Q: An aspartate sits in a loop beside an isoleucine and a phenylalanine on a DUF2922 domain-containing protein from Bacillota. What suits this site?

Target: MEQTLRLIFRNAEGRTVTMSVSNPKDPLESTDVDNAMDLIISTDIFQTSGGSITEKVKAEVVSRQVNTILEF

Starting antibody Fv: VH: QVQLQQSGPGLVKPSQTLSLTCAISGDSSKFSLGVWNWIRQSPSRGLEWLGRILMMFSDINDYALSVKSRITINPDTSKNQFSLQLNSVTPEDTAVYYCARIGRDSGNFPDIWGQGTLVTVSS VL: DIQMTQSPSSLSASVGDRVTITCRASQTINKKLAWYQQKPGKAPKLLIYAASTLQSGVPSRFSGSGSGTDFTLTISSLQPEDFATYYCQQNRRLATFGQGTKVEIK

Predicted complex (target, then binder):
């Protein structure tokens, strides 16, 4: 099963900004994710076309599973 | 207080991979809560920032354009360390290499530096 | 990349002199500029960040000014321990350093 952690923010113009982390470490604590997102905002080193990243929106893990039904 | 201690070989042959490690100690560092950098210095190019990572996630990083195709910075959260790998080195990669922490109370500039490691790339 | 150009490349001064070093960015960096001091065999030491804010423990004879593209480091009365090489660095986009200014004893 392939997993992607998506860190979802809003920039200064109010647009959504997503940072993706492939195959995040297991276990992943919500407190650690929250602290990392705070760090991204506070350092202000990651710029977007709509300005600085200013607001946390959510963090989610997206899982992908492929079940092969037919193979030739 | 955060302290950075570097380790790794000082001699690397051309075309090989340069590998260095930076160990982080001190209670205020909170290893996973930092943005950690590699910087190098040579007589011909001066100080050159190479890259940084958010320690918790290696996918959240910035690399200097001059090395982006050859560089990887990896965290090791279990050891409170992070590493530099620079592939396919040439003699132009000869430099003193520093690890450094970005300081939030210092305008997000590198404010704590390792001791430096001279790496010579030579046959 | 944002290029940082320092001037002069080197200078000679006497203890007690006022020393001024400039740094120019190829595009605006607002106030995202730091100054470092480096002595032979040692890592750079952060002196000033955010263009004008003095780092803790740095003597008040050091000051910084500027915004946008043109920045200045001033040492109001040069001391023997101030003979060193000084670098500027921007952190607006990635990070780049100036080429350095060596301050030598006259």
């Amino acid at each position: 099963m392939e997993q992607t952690l998506r860190l979802i923010f809003r920039n200064a113009e109010g647009r959504t900004v997503t940072m993706s982390v492939s195959n995040p470490k297991d276990p992943l604590e919500s407190t650690d994710v929250d602290n990392a997102m705070d760090l991204i905002i506070s350092t202000d080193i990651f710029q977007t076309s709509g300005g600085s990243i200013t607001e946390k929106v959510k963090a989610e893990v997206v899982s992908r599973q492929v079940n092969t039904i037919l193979e030739f | 207080q955060v302290q950075l201690q570097q380790s790794g070989p000082g001699l690397v042959k051309p075309s090989q991979t340069l590998s260095l490690t930076c160990a982080i100690s001190g209670d205020s560092s909170k290893f996973s809560l930092g943005v950690w950098n590699w910087i190098r210095q040579s007589p011909s190019r001066g100080l050159e920032w190479l890259g940084r990572i958010l320690m918790m996630f290696s996918d959240i990083n910035d690399y200097a354009l001059s090395v982006k195709s050859r560089i990887t910075i990896n965290p090791d959260t279990s050891k409170n360390q992070f590493s530099l790998q620079l592939n396919s080195v040439t003699p132009e990669d000869t430099a003193v290499y520093y690890c450094a922490r970005i300081g939030r109370d210092s305008g997000n500039f590198p404010d704590i530096w390792g001791q430096g490691t001279l790496v010579t790339v030579s046959s | 990349d944002i290029q940082m150009t320092q001037s002069p490349s080197s200078l000679s001064a006497s203890v007690g002199d006022r020393v001024t070093i400039t740094c120019r960015a190829s595009q605006t960096i607002n106030k995202k500029l730091a100054w470092y001091q480096q002595k032979p065999g040692k890592a750079p030491k952060l002196l000033i960040y955010a263009a004008s804010t003095l780092q803790s423990g740095v003597p008040s004879r050091f000051s910084g000014s500027g915004s946008g593209t043109d920045f200045t480091l001033t040492i109001s009365s040069l001391q023997p321990e101030d003979f060193a090489t000084y670098y500027c660095q921007q952190n607006r986009r990635l990070a780049t350093f100036g080429q350095g200014t060596k301050v030598e004893i006259k």

A: Every structure here is predicted, and every outcome inferred from those models, not measured. Numbering is sequential along each chain. Binder residues are marked heavy or light; all others are the target's. The template is the best design so far.

Q: Heavy Leu33 rests against Asn35, and heavy Phe57 against Leu5, Leu7, Val21 and Ala36. Would heavy Leu33Met/Phe57Val be preferred over the starting template?

A: No, the template is predicted to bind better. The variant has no reliable pose; valine may be too small for that hydrophobic patch.

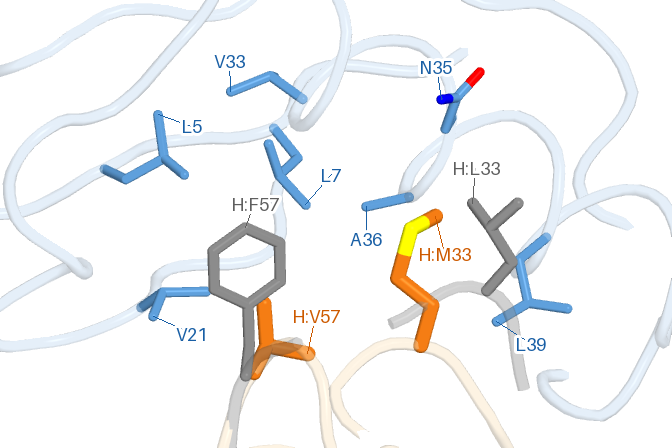
Heavy Leu33Met/Phe57Val near Leu5, Val21 and Asn35, with old side chains gray, new ones orange and target residues blue. In every panel, a dashed line is a polar contact in that particular model; only those that persist from model to model count as bonds in the text.

Q: Heavy Arg104 grazes Ser42; light Asn91 has no stable contact. Is heavy Arg104Lys/light Asn91Ser beneficial, detrimental or neutral?

A: Beneficial in the prediction, so it becomes the template. Heavy Lys104 brushes Asp38, Leu39 and Ser42, light Ser91 stays unengaged, and heavy Asn108 loses its hydrogen bond to Ser42's backbone. These contacts don't explain the gain.

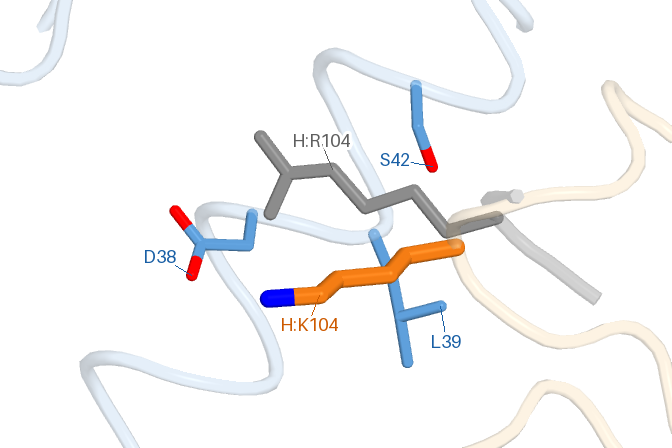
Heavy Arg104Lys near Asp38, Leu39 and Ser42, with the old binder overlaid on the new pose.

Q: Heavy Phe57 now contacts Leu5, Val21 and Ala36; heavy Asp59 hydrogen-bonds to Ser22's backbone. Should I prioritize heavy Phe57Tyr/Asp59Glu?

A: No, predicted binding falls. Those contacts persist, and heavy Glu59 adds packing and another hydrogen bond with Ser22. Burying tyrosine's hydroxyl or ordering the longer glutamate may cost more than that earns.

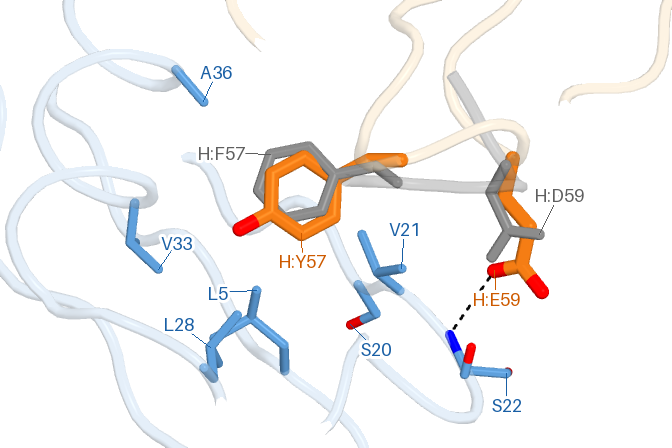
Heavy Phe57Tyr/Asp59Glu near Leu5, Val21, Ser22 and Ala36.

Q: Heavy Leu33 meets Asn35; light Lys32 salt-bridges Asp44 and hydrogen-bonds to its backbone. Would heavy Leu33Pro/light Lys32Asn strengthen the grip?

A: No, it greatly weakens the modelled grip. Heavy Pro33 still meets Asn35, but light Asn32 disengages. Losing the charge pair probably hurts, and proline may strain its loop.

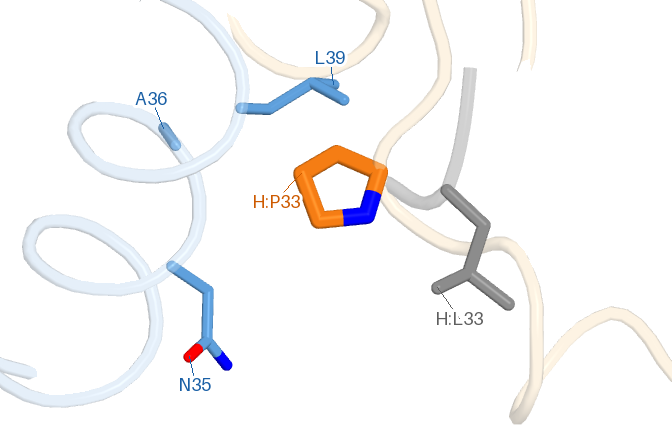
Heavy Leu33Pro near Asn35 and Leu39, with the old binder overlaid on the new pose.

Q: With heavy Leu33 against Asn35 and heavy Asn108 against Thr43, does heavy Leu33Trp/Asn108Lys favour or disfavour binding?

A: It disfavours predicted binding. Heavy Lys108 reaches Thr43 and Asp44, but heavy Trp33 leaves Asn35 and only skims Leu39, perhaps being too bulky.

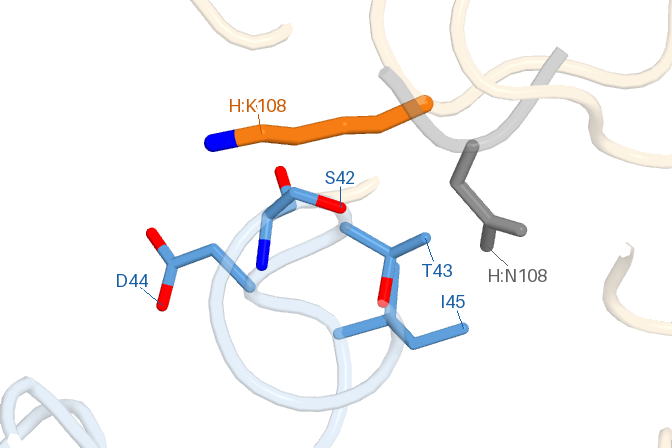
Heavy Asn108Lys near Thr43 and Asp44.

Q: Heavy Gly34 grazes Leu39, and heavy Gly107 grazes Ser42 and Thr43. Would heavy Gly34Tyr/Gly107Tyr mature affinity?

A: No, computed affinity erodes. Heavy Tyr34 still only grazes Leu39, and heavy Tyr107 finds no lasting partner. These loops may need glycine's smallness or flexibility.

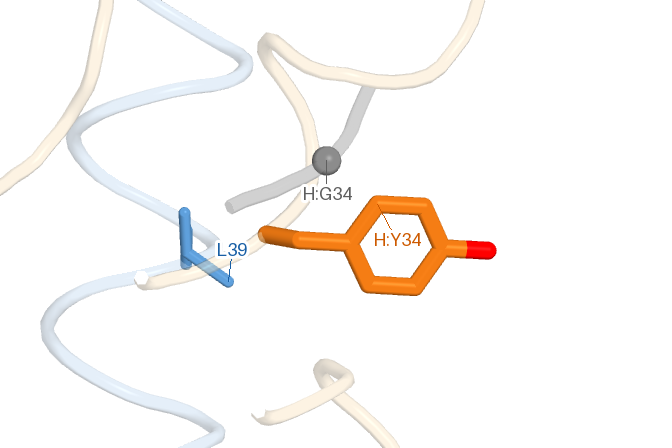
Heavy Gly34Tyr beside Leu39.

Q: Heavy Gly107Thr/light Lys32Ser replaces that glycine by Ser42 and Thr43, and the lysine holding Asp44. Would it be preferred?

A: No, the template is expected to bind better. Heavy Thr107 keeps the faint contacts and heavy Ile102 settles against Thr43, but light Ser32 releases Asp44, again suggesting the salt bridge matters.

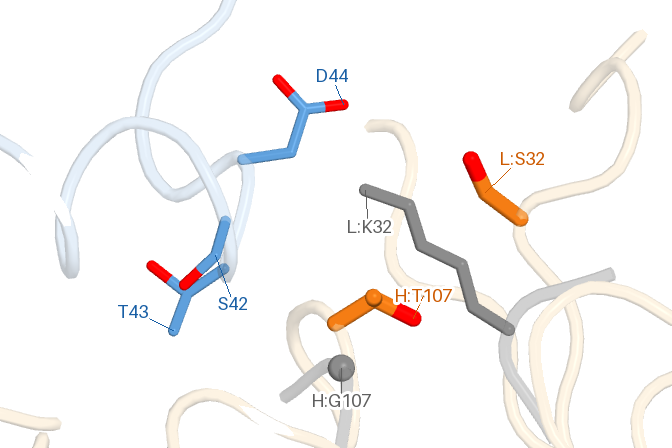
Heavy Gly107Thr/light Lys32Ser near Ser42, Thr43 and Asp44.

Q: Heavy Val35 sits against Leu39; heavy Arg52 brushes Ile45. How would you label heavy Val35Gln/Arg52Val?

A: Strongly detrimental, by prediction. No dependable pose emerges, so causes are uncertain: polar glutamine may suit Leu39 poorly, and valine lacks arginine's reach.

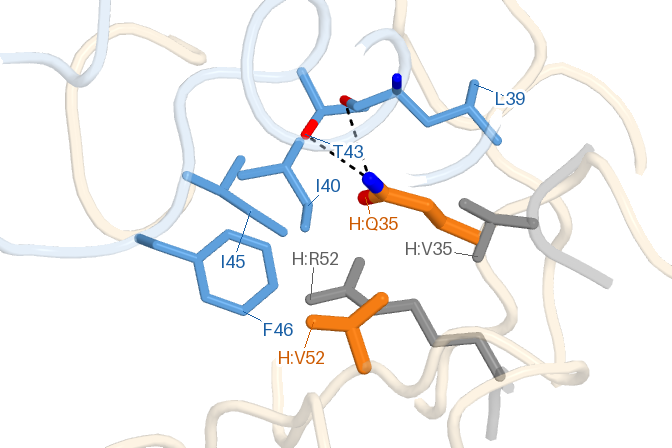
Heavy Val35Gln/Arg52Val near Leu39, Ile45 and Phe46.

Q: Heavy Ser32 nestles against target Asp32, hydrogen-bonding to it and Asn35; heavy Lys104 skims Asp38, Leu39 and Ser42. Does heavy Ser32Ile/Lys104Ala deserve priority?

A: No, modelled binding drops. Heavy Ile32 has no stable contact, and heavy Ala104 only brushes Leu39. Losing serine's hydroxyl is a plausible cause, though this round doesn't isolate it.

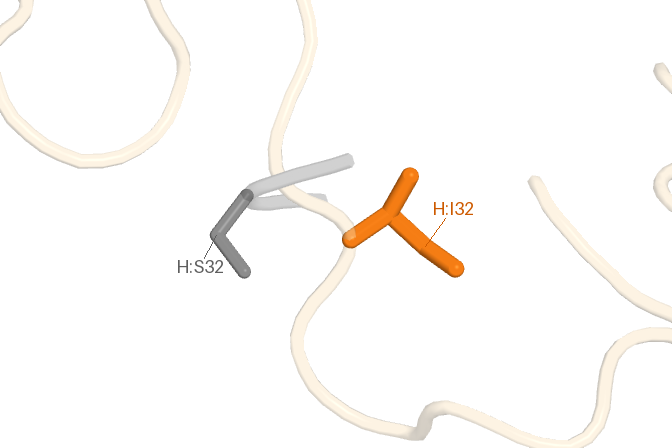
Heavy Ser32Ile, with the old binder overlaid on the new pose.

Q: Would heavy Ser32Ile/Leu33Ile, replacing that hydrogen-bonding serine and the leucine against Asn35, tighten the grip?

A: No, the predicted grip weakens. The pose shifts; heavy Ile33 keeps Asn35, while heavy Ile32 again lacks a partner, presumably because its side chain cannot hydrogen-bond.

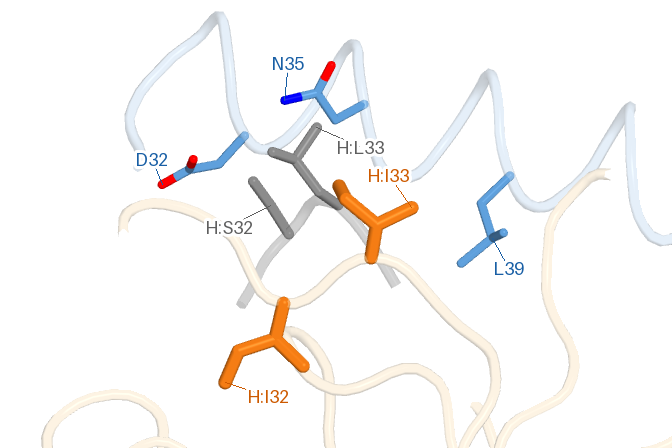
Heavy Ser32Ile/Leu33Ile near target Asp32, Asn35 and Leu39.

Q: Heavy Phe57 covers Leu5, Val21 and Ala36; heavy Lys104 grazes Asp38, Leu39 and Ser42. Does heavy Phe57Gln/Lys104Arg favour binding?

A: It strongly disfavours computed binding, leaving no trustworthy pose. Glutamine probably matches the hydrophobic patch badly, though restoring arginine may contribute.

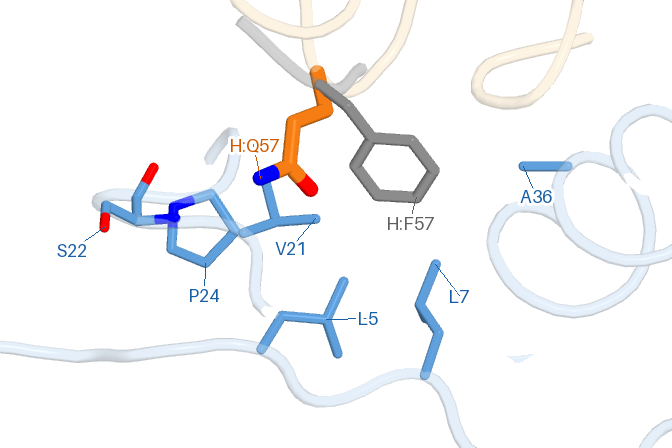
Heavy Phe57Gln near Leu5, Leu7, Val21 and Ala36, with the variant overlaid on the earlier pose.

Q: Heavy Ser32 bonds to target Asp32 and Asn35, and heavy Leu33 leans on the latter. Is heavy Ser32Asp/Leu33Pro affinity-maturing?

A: No, expected affinity declines. Heavy Asp32 disengages, possibly repelled by target Asp32. Heavy Pro33 moves onto Leu39, and heavy Asn108 gains a hydrogen bond to Thr43's backbone, apparently without compensating.

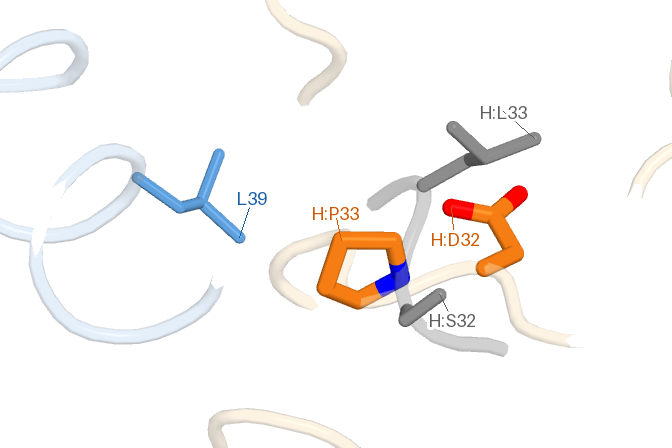
Heavy Ser32Asp/Leu33Pro near Leu39, with the old binder overlaid on the new pose.

Q: Heavy Ile102 lightly touches Leu39 and Thr43; heavy Ser106 has no regular partner. Would heavy Ile102Thr/Ser106Thr beat the template?

A: No, predictions prefer the template. Contacts at both positions are unchanged and leave the loss unexplained.

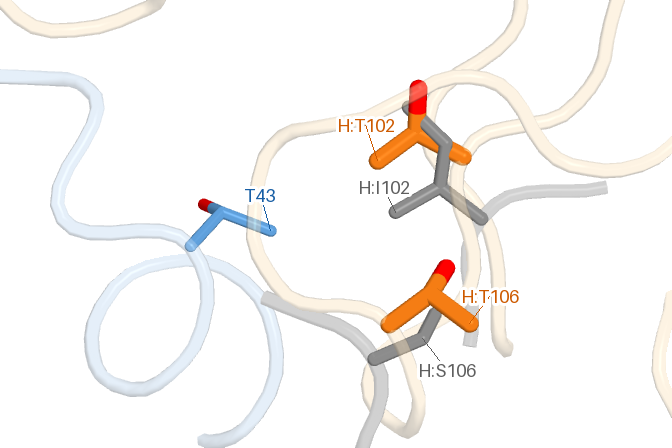
Heavy Ile102Thr/Ser106Thr near Thr43.

Q: Heavy Ser32 bonds to target Asp32 and Asn35, and heavy Asp59 to Ser22's backbone. Which label fits heavy Ser32Arg/Asp59Glu?

A: Detrimental, as modelled. Heavy Glu59 retains the backbone bond, but heavy Arg32 merely grazes target Asp32. Fit seems to matter more there than opposite charge.

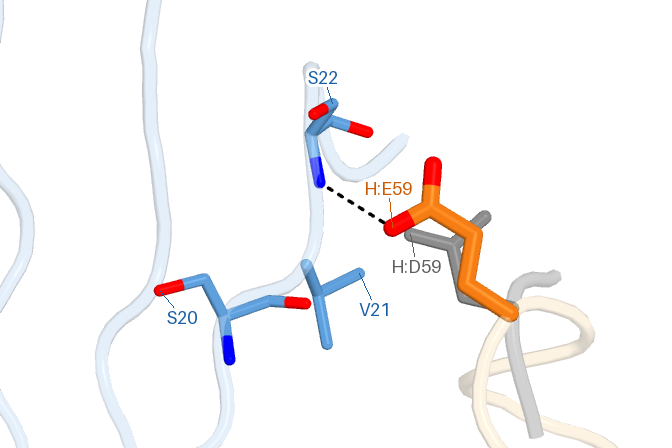
Heavy Asp59Glu near Ser20, Val21 and Ser22.

Q: Heavy Met56 lies against target Asp32; light Arg92 brushes Gln47. Should I prioritize heavy Met56Ile/light Arg92Thr?

A: Yes, predicted binding rises sharply, and this becomes the template. Heavy Ile56 rests on Leu28, light Thr92 skims Asp44 and Ile45, and light Arg93 now presses against Ile45. Leucine is plausibly a better partner than aspartate for a hydrophobic side chain, and the smaller threonine may let its neighbour approach. Neither swap can be credited alone.

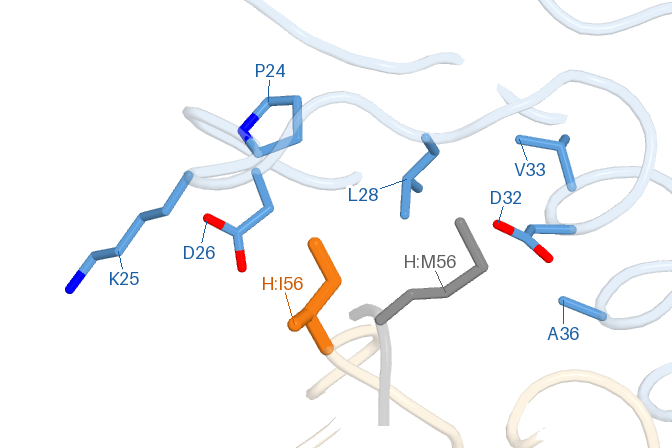
Heavy Met56Ile near target Leu28 and Asp32.

Q: Heavy Val35 contacts Leu39, and light Arg93 contacts Ile45. Would heavy Val35Leu/light Arg93Asn strengthen the grip?

A: No, the computed grip is much weaker. Heavy Leu35 meets Thr43 instead, and light Asn93 scarcely reaches Ile45. Leucine may be too long, and asparagine too short.

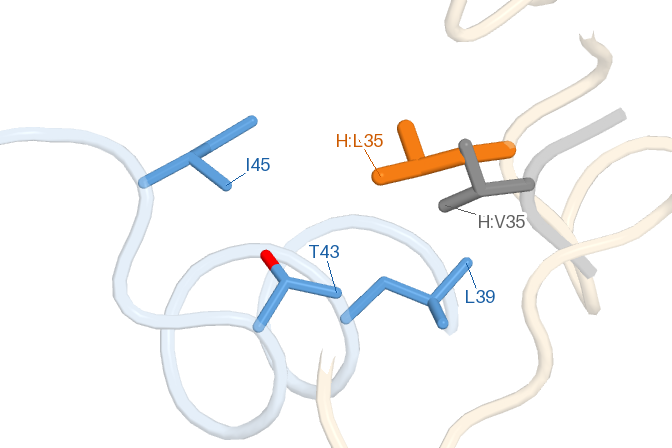
Heavy Val35Leu near Leu39, Thr43 and Ile45.

Q: Which design comes out best?

A: The one carrying heavy Met56Ile/Arg104Lys and light Asn91Ser/Arg92Thr. It is predicted to bind far better than the start, with a confidently modelled interface.

Its sequence: VH: QVQLQQSGPGLVKPSQTLSLTCAISGDSSKFSLGVWNWIRQSPSRGLEWLGRILMIFSDINDYALSVKSRITINPDTSKNQFSLQLNSVTPEDTAVYYCARIGKDSGNFPDIWGQGTLVTVSS VL: DIQMTQSPSSLSASVGDRVTITCRASQTINKKLAWYQQKPGKAPKLLIYAASTLQSGVPSRFSGSGSGTDFTLTISSLQPEDFATYYCQQSTRLATFGQGTKVEIK

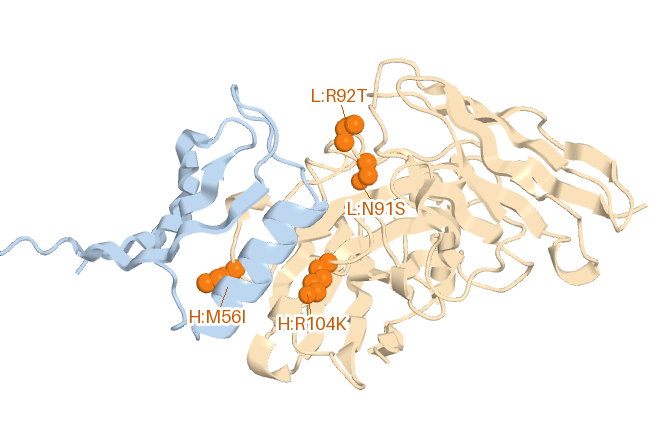
The whole final complex, target pale blue and binder pale orange, with side chains that differ from the start as orange spheres.

Q: What does this target want from a binder?

A: The predictions favour a hydrophobic centre: heavy Phe57 over Leu5, Leu7, Val21 and Ala36, heavy Ile56 on Leu28, and compact heavy Val35 on Leu39. Heavy Leu54 and Ile60 extend that packing, although no round varies them. Heavy Leu33 fits against Asn35, while the long side chains of heavy Arg52 and light Arg93 cover Ile45.

Around the centre, they favour well-fitted polar partners: small heavy Ser32 bonding to target Asp32 and Asn35, and positive light Lys32 pairing with Asp44. Heavy Lys30, also unvaried, salt-bridges target Glu29 and Asp32.

Because the swaps come in pairs, single-position lessons remain inferences. Still, the predictions argue against smaller or more polar replacements for heavy Phe57, enlarging heavy Val35, Gly34 or Gly107, and giving up heavy Ser32's hydroxyl or light Lys32's charge.